Designing a minibinder against a Pseudomonas aeruginosa PP2C phosphatase

A site built from β-strands poses a double chemical problem. Its backbone amides and carbonyls need hydrogen-bond partners in the proper register, while the leucines, isoleucine and aromatic rings around them need a complementary nonpolar surface. Here the site belongs to a PP2C family protein-serine/threonine phosphatase from Pseudomonas aeruginosa, and the binder is a 71-residue miniprotein. All structures and outcomes described are model predictions, untested by experiment.

The target sequence, which may be one domain of the protein: MVTPAPALAASKGHLLAIADGVSQCADGGLAARSSLQALALDYYATPETWAIVQSLDRLLLAQNRWLQANGGGQPLLTTLTALVLRGTRYTLAHVGDCRAYLWRDGELLRQTSDHVWEQPHMQHVLTRALGLDQHLVVEYLEGELGRGSQWLL

The starting binder: RRYRDHPFLYVQIDDDGEIRAYAFIPEGAPNAGILFVIKDRPPDPDDPRIAALFRAAGLEDRFDELVEAIQ

In the starting model, the binder's first strand pairs with the target backbone between Gly148 and Leu153, and its third strand and the preceding loop pair with the stretch from Ala17 to Gly21. Its first helix lies against target Trp103, Leu108, Gln150 and Leu152. Each trial modifies the best design so far, and only improvements are carried forward.

With Y3R, the first trial, predicted binding comes out stronger than for the starting design. Position 3 is in the binder's N-terminal loop, where neither tyrosine nor arginine holds a steady contact with the target. Elsewhere, the backbones of binder Val37 and Ile50 lose hydrogen bonds to target Thr3 and Gln150, respectively. The contacts do not explain the gain, but Arg3 is kept.

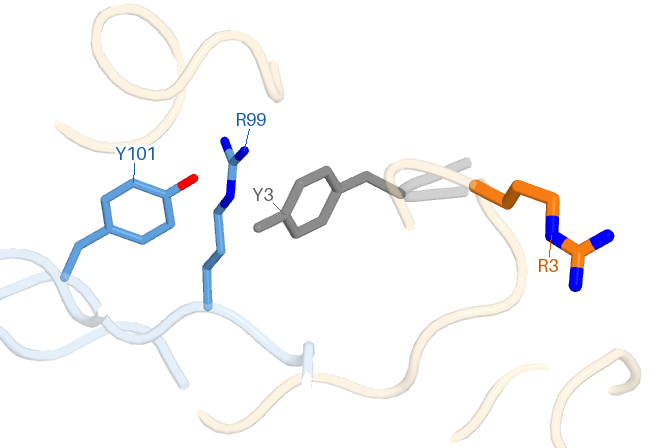
Y3R with target Arg99 and Tyr101, showing the old side chain in gray, the new one in orange and target residues in blue. Here and below, any dashes link polar atoms that lie close in one sampled model; the text counts only contacts that most of the models share.

Trial 2 combines V11I and I50R, which are predicted to make the binder bind worse. In its first strand, Val11 packs against target Leu16, Leu83 and Trp151; isoleucine keeps the backbone pairing but loses Leu83. Helix position 50 only grazes target Gln150 with either side chain. The larger residue may fit the strand less well, though the two effects cannot be separated.

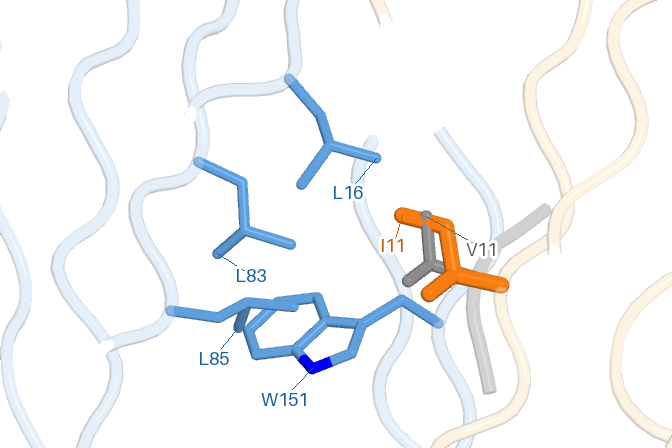
V11I with target Leu16, Leu83, Leu85 and Trp151.

All told, the A21G variant of trial 3 binds more weakly in the model. Ala21, in the binder's second strand, brushes target Leu16, whereas glycine has no lasting contact. Binder Val11 also loses its packing against target Leu16 and Leu83. Glycine is a poor strand former, so the methyl group may matter by supporting the sheet.

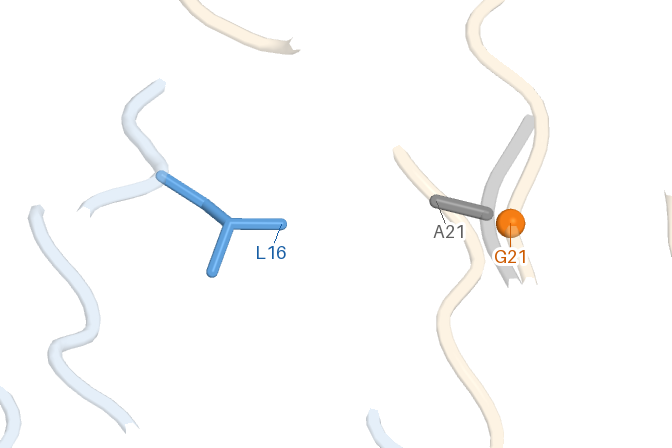
A21G with target Leu16.

My reading of the prediction for trial 4 is that I38V leaves binding essentially unchanged. In the loop after the binder's third strand, Ile38 skims target Thr3, while valine settles against target His14 and Leu16. Binder Val11 loses Leu16 at the same time, so packing may simply be redistributed. Ile38 stays.

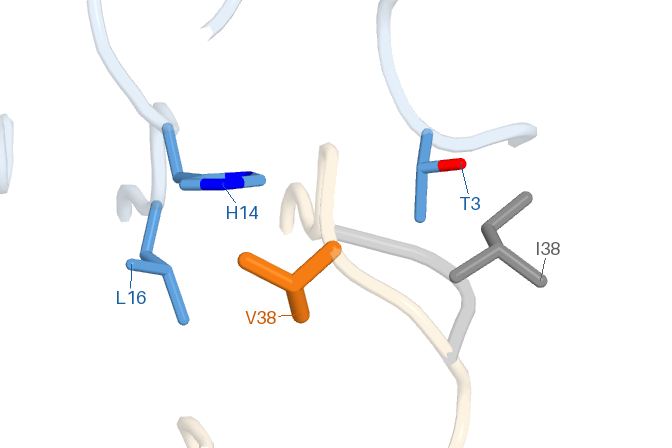
I38V with target Thr3, His14 and Leu16, the old binder superimposed on the new pose.

In terms of predicted binding, I13L with D15W, trial 5, is a large step backward. Ile13, in the binder's first strand, lies against target Gly146, Arg147 and Trp151; leucine preserves the backbone pairing but trades that packing for target Leu145. At binder loop position 15, tryptophan keeps the backbone hydrogen bond to Arg147 and adds nothing. Either the loss of a β-branched strand residue or a large ring without a partner could be responsible.

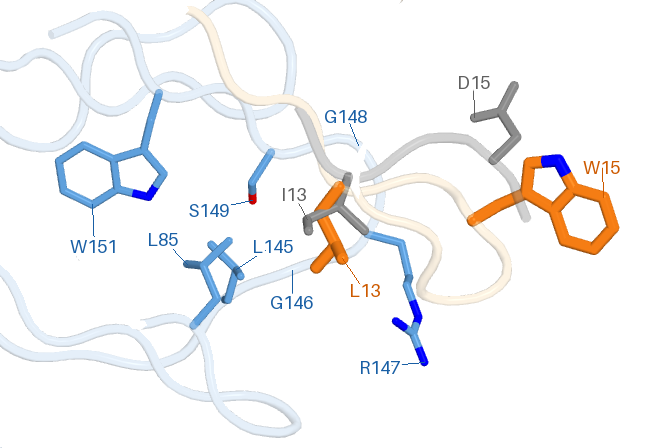
I13L and D15W with target Leu85, Leu145, Gly146, Arg147, Gly148, Ser149 and Trp151.

Trial 6 modifies the binder through F54W, and its computed affinity falls. Both rings reach from the helix to target Leu152, so the indole finds no new partner. Meanwhile binder Val11 loses target Leu83, and binder Ile13 loses target Gly146 and Arg147. The extra bulk may disturb how the first strand sits.

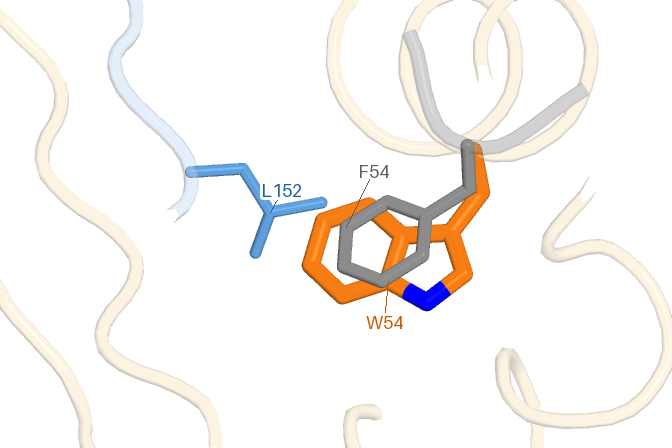
F54W with target Leu152.

With F54V and A57L in trial 7, modelled binding is weaker than for the best design so far. Both lie in the binder's helix. Valine no longer reaches target Leu152, while leucine rests against target Tyr101 as alanine does. Binder Tyr10 picks up a contact with Leu152, apparently without compensating. I suspect the missing ring, although this pair alone cannot establish that.

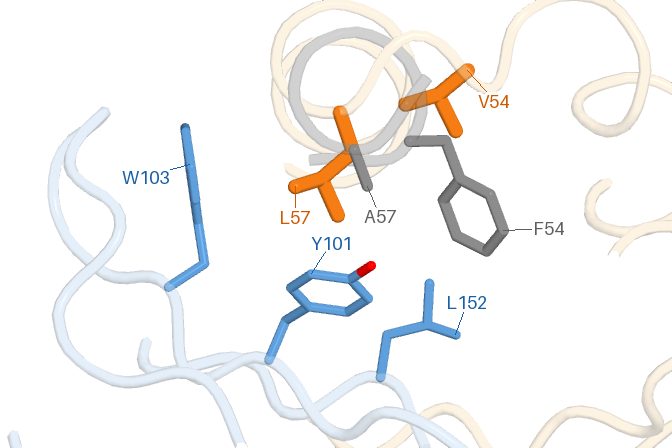
F54V and A57L with target Tyr101, Trp103 and Leu152.

Trial 8 introduces V37N and L53F, which together are predicted to make the binder bind better. In the loop after the third strand, Val37 has only glancing contacts; asparagine packs against target Met1 and forms a backbone hydrogen bond with target Leu15. In the helix, Leu53 touches target Trp103, Gln150 and Leu152, and phenylalanine keeps these while adding Tyr101, Leu102, Leu108 and Trp151. Longer strand pairing and fuller coverage of an aromatic-rich patch are both plausible causes. Neither is isolated, and both changes go forward.

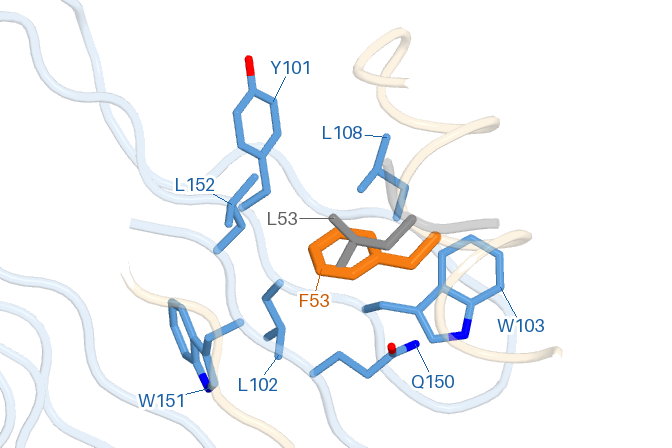
L53F with target Tyr101, Leu102, Trp103, Leu108, Gln150, Trp151 and Leu152.

Taken as a whole, the R1L and N31Q variant of trial 9 is expected to bind more weakly. Leucine at the binder's N-terminus abolishes a salt bridge from Arg1 to target Asp20. In the loop before the third strand, glutamine retains the backbone pairing with target Gly21 but lacks the asparagine's hydrogen bonds to target Ser23 and the Gly29 backbone. Each change gives up polar interactions, so either could carry the cost.

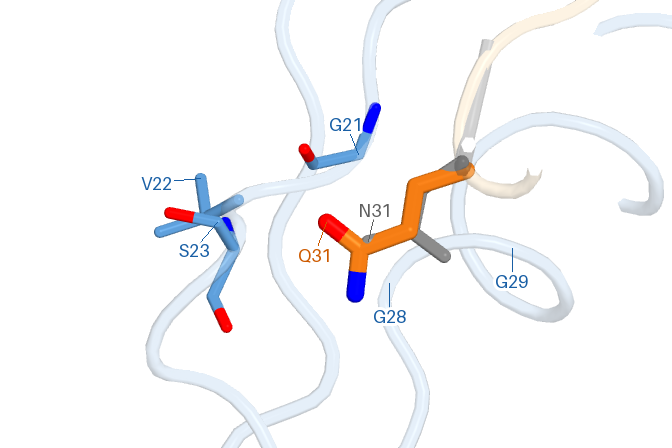
N31Q with target Gly21, Val22, Ser23, Gly28 and Gly29.

For trial 10, the model suggests that A56Y weakens binding greatly. Ala56 sits on the binder's helix against target Trp103 and Leu108. The variant cannot be placed reliably on the target, so its contacts are unknown. My inference is that a phenol ring has no room where the methyl group fits.

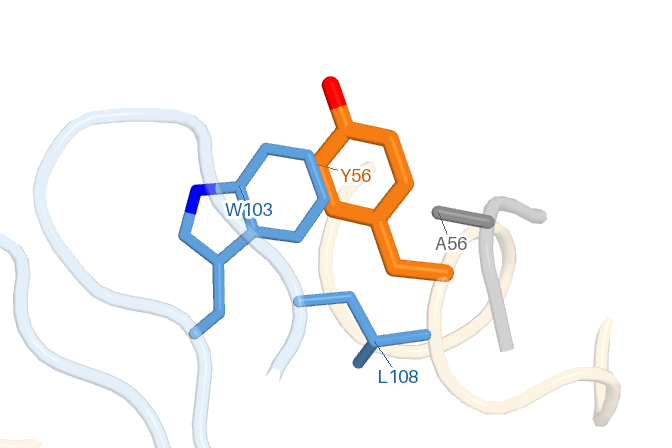
A56Y with target Trp103 and Leu108, the variant superimposed on the earlier design's pose.

As far as predicted binding goes, F36A in trial 11 is neither a gain nor a loss. Phe36, in the binder's third strand, leans on target Leu16, whereas alanine merely grazes target Met1, Leu15 and Leu16. The ring seems to contribute little despite lying at the interface. The change is not adopted.

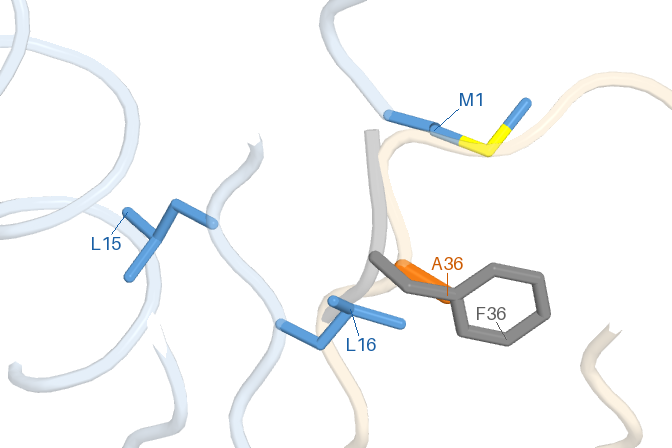
F36A with target Met1, Leu15 and Leu16.

The change in trial 12 is L9F, and predicted affinity drops. Leu9, in the binder's first strand, packs against target Leu16, Ala17 and Leu153. Phenylalanine adds target Ile18 and Leu83, but binder Val11 loses Leu83 and binder Ile19 loses target His14. The ring may win its contacts at its neighbors' expense, so touching more residues need not mean a better fit.

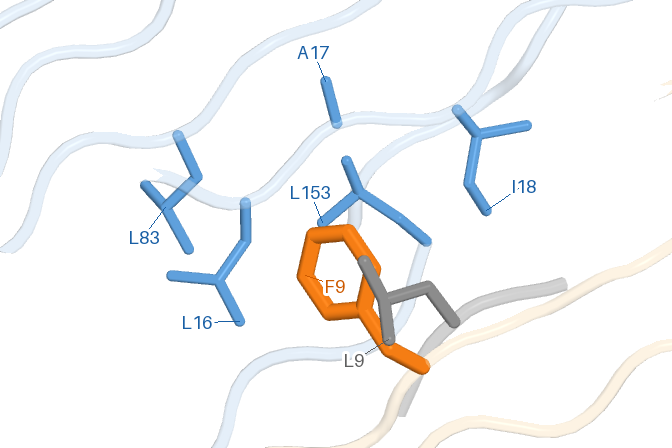
L9F with target Leu16, Ala17, Ile18, Leu83 and Leu153.

With A57N in trial 13, computed binding comes out far weaker than for the best design so far. The helix alanine rests against target Tyr101 and Leu108; asparagine loses both and only brushes target Trp103. Packing along the binder's first strand thins too. A polar amide is probably costly against this nonpolar patch, and asparagine is also much less favorable in a helix.

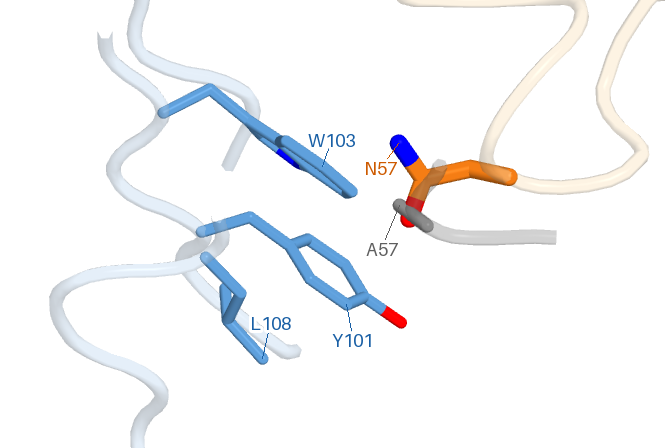
A57N with target Tyr101, Trp103 and Leu108.

V11L, in trial 14, makes the binder a worse partner in the prediction. Leucine keeps the strand pairing with target Trp151 but exchanges target Leu83 for Leu16, and binder Leu9 and Ile13 both lose some packing. Isoleucine at this position also loses Leu83, which suggests that valine's smaller size helps the strand seat.

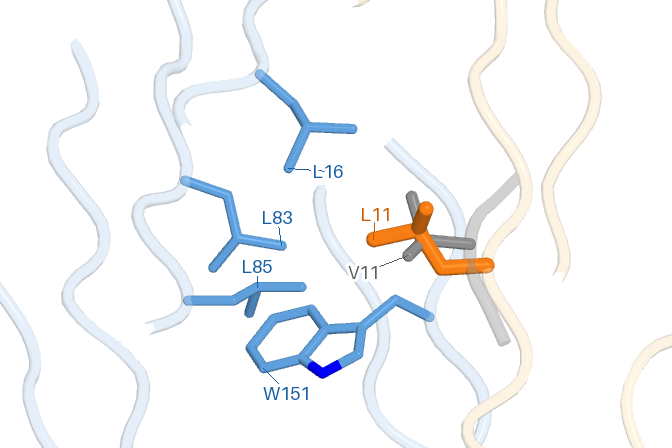
V11L with target Leu16, Leu83, Leu85 and Trp151.

Overall, the H6R variant of trial 15 is predicted to bind more strongly. His6, in the binder's N-terminal loop, scarcely reaches target Asp97 and Cys98. Arginine forms a salt bridge with Asp97 and a hydrogen bond to its backbone. Greater reach and a dependable positive charge probably account for the gain, and Arg6 is carried forward.

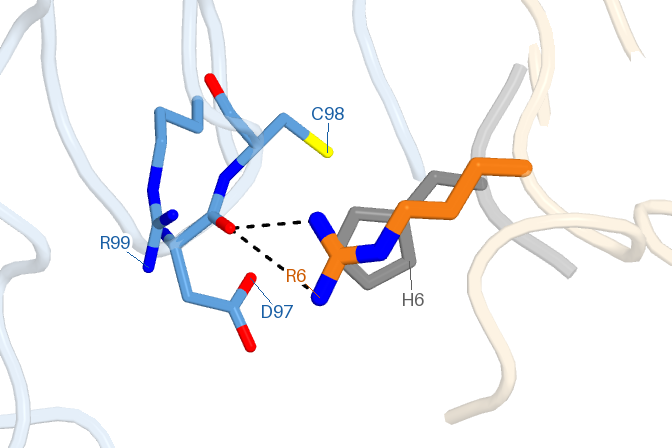
H6R with target Asp97, Cys98 and Arg99.

In trial 16, the expectation is that F54M weakens binding. Methionine still reaches from the helix to target Leu152, and binder Tyr10 gains a contact there. Since tryptophan also fares worse, as does the pair containing valine, hydrophobicity alone seems insufficient. The size and rigidity of a phenyl ring may be what suits this spot.

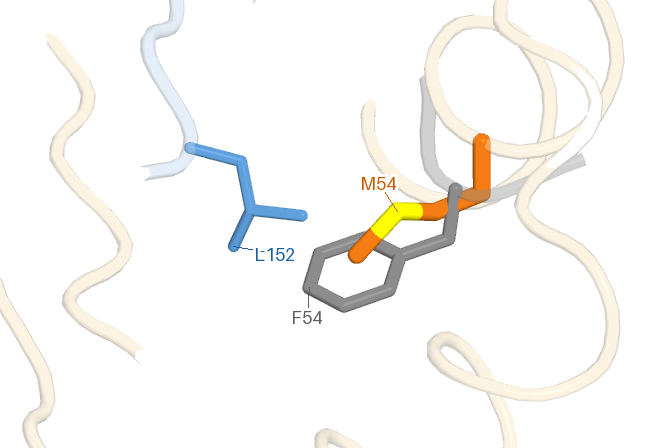
F54M with target Leu152.

In terms of modelled binding, F36A with K39P, trial 17, is about level with the best design so far. Alanine again leaves only light contacts, while proline in the following loop packs against target Thr3, which lysine just skims. Binder Asn37 loses some packing and a hydrogen bond to the backbone of target Leu15, but its own backbone gains one to target His14. These shifts may cancel, and neither change is kept.

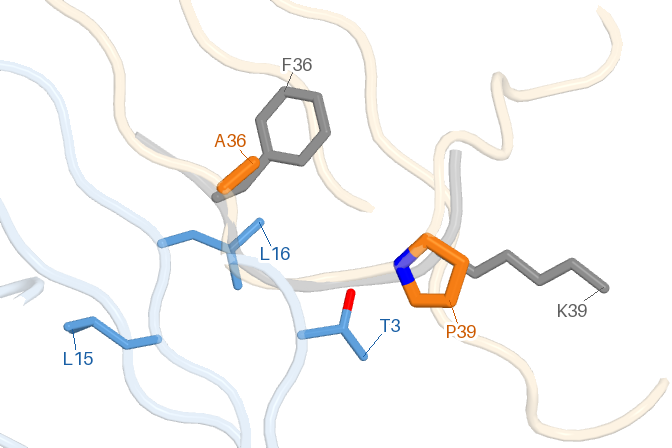
F36A and K39P with target Thr3, Leu15 and Leu16.

Trial 18 makes A57L alone, and computed affinity holds steady. In this background the alanine touches target Tyr101, and leucine adds target Leu108. However, binder Phe53 loses Leu108 and binder Leu59 loses Tyr101, so leucine appears to take over surface already covered. Its tolerance here points to F54V as the likelier liability in trial 7, though the background differs. Ala57 stays.

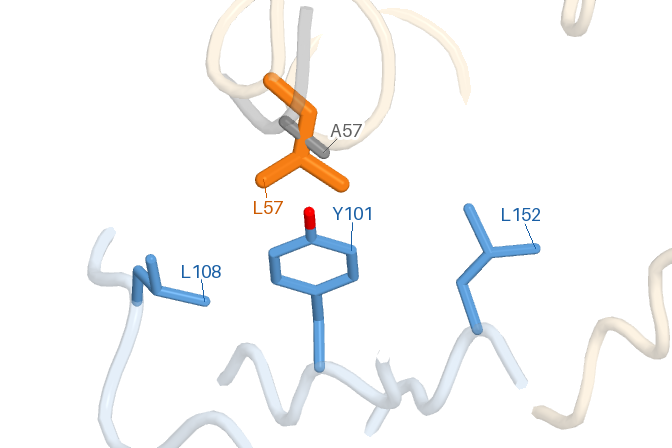
A57L with target Tyr101, Leu108 and Leu152.

With I38V, tried again in trial 19, predicted binding is about equal to that of the best design so far. Both loop side chains now pack against target His14, so the extra carbon seems dispensable. Binder Arg3 also comes near the like-charged target Arg99, with no evident net effect. Ile38 is retained.

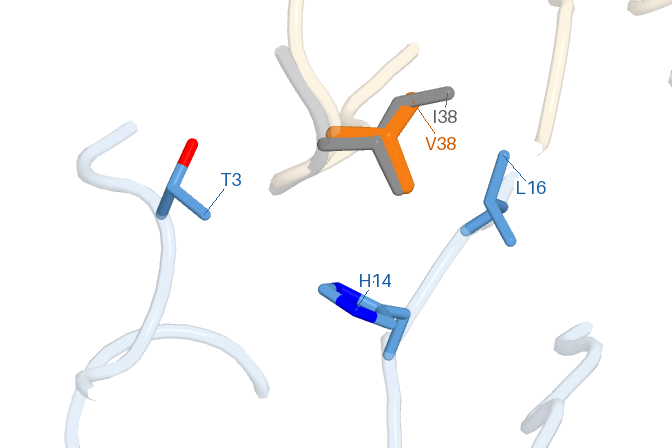
I38V with target Thr3, His14 and Leu16.

The best design overall is the one from trial 15, carrying Y3R, H6R, V37N and L53F. It is predicted to bind far better than the starting design, and its interface is modelled with confidence.

Its sequence: RRRRDRPFLYVQIDDDGEIRAYAFIPEGAPNAGILFNIKDRPPDPDDPRIAAFFRAAGLEDRFDELVEAIQ

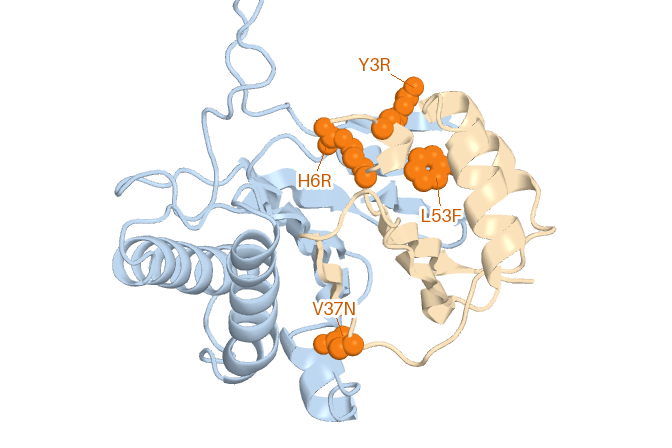
The whole final complex, with the target in pale blue, the binder in pale orange and the side chains that differ from the start as orange spheres.

For this target, the predictions favor a binder that pairs with both stretches of backbone, through binder positions 9, 11 and 13 on one side and 31, 33, 35 and 37 on the other. The first strand does best with modest aliphatic side chains, Leu9, Val11 and Ile13, and enlarging either of the first two is unfavorable. Asparagine is the favored choice at binder positions 31 and 37, although the evidence there, as for Ile13, comes from paired changes. Positions 36, 38 and 39 tolerate the substitutions tried.

On the binder's helix, the predictions favor Phe53, introduced alongside Asn37, across the target patch around Tyr101 and Trp103, and binder Phe54 against target Leu152. Position 56 appears to need a small residue and position 57 a nonpolar one, either alanine or leucine. In the N-terminal loop, binder Arg6 and Arg1 meet target Asp97 and Asp20, respectively, while binder Arg3 helps for reasons that remain unclear. The things to avoid, by these predictions, are a bulky ring at binder position 56, a polar amide at 57, glycine at 21, and added bulk that displaces neighbors already well packed against the target.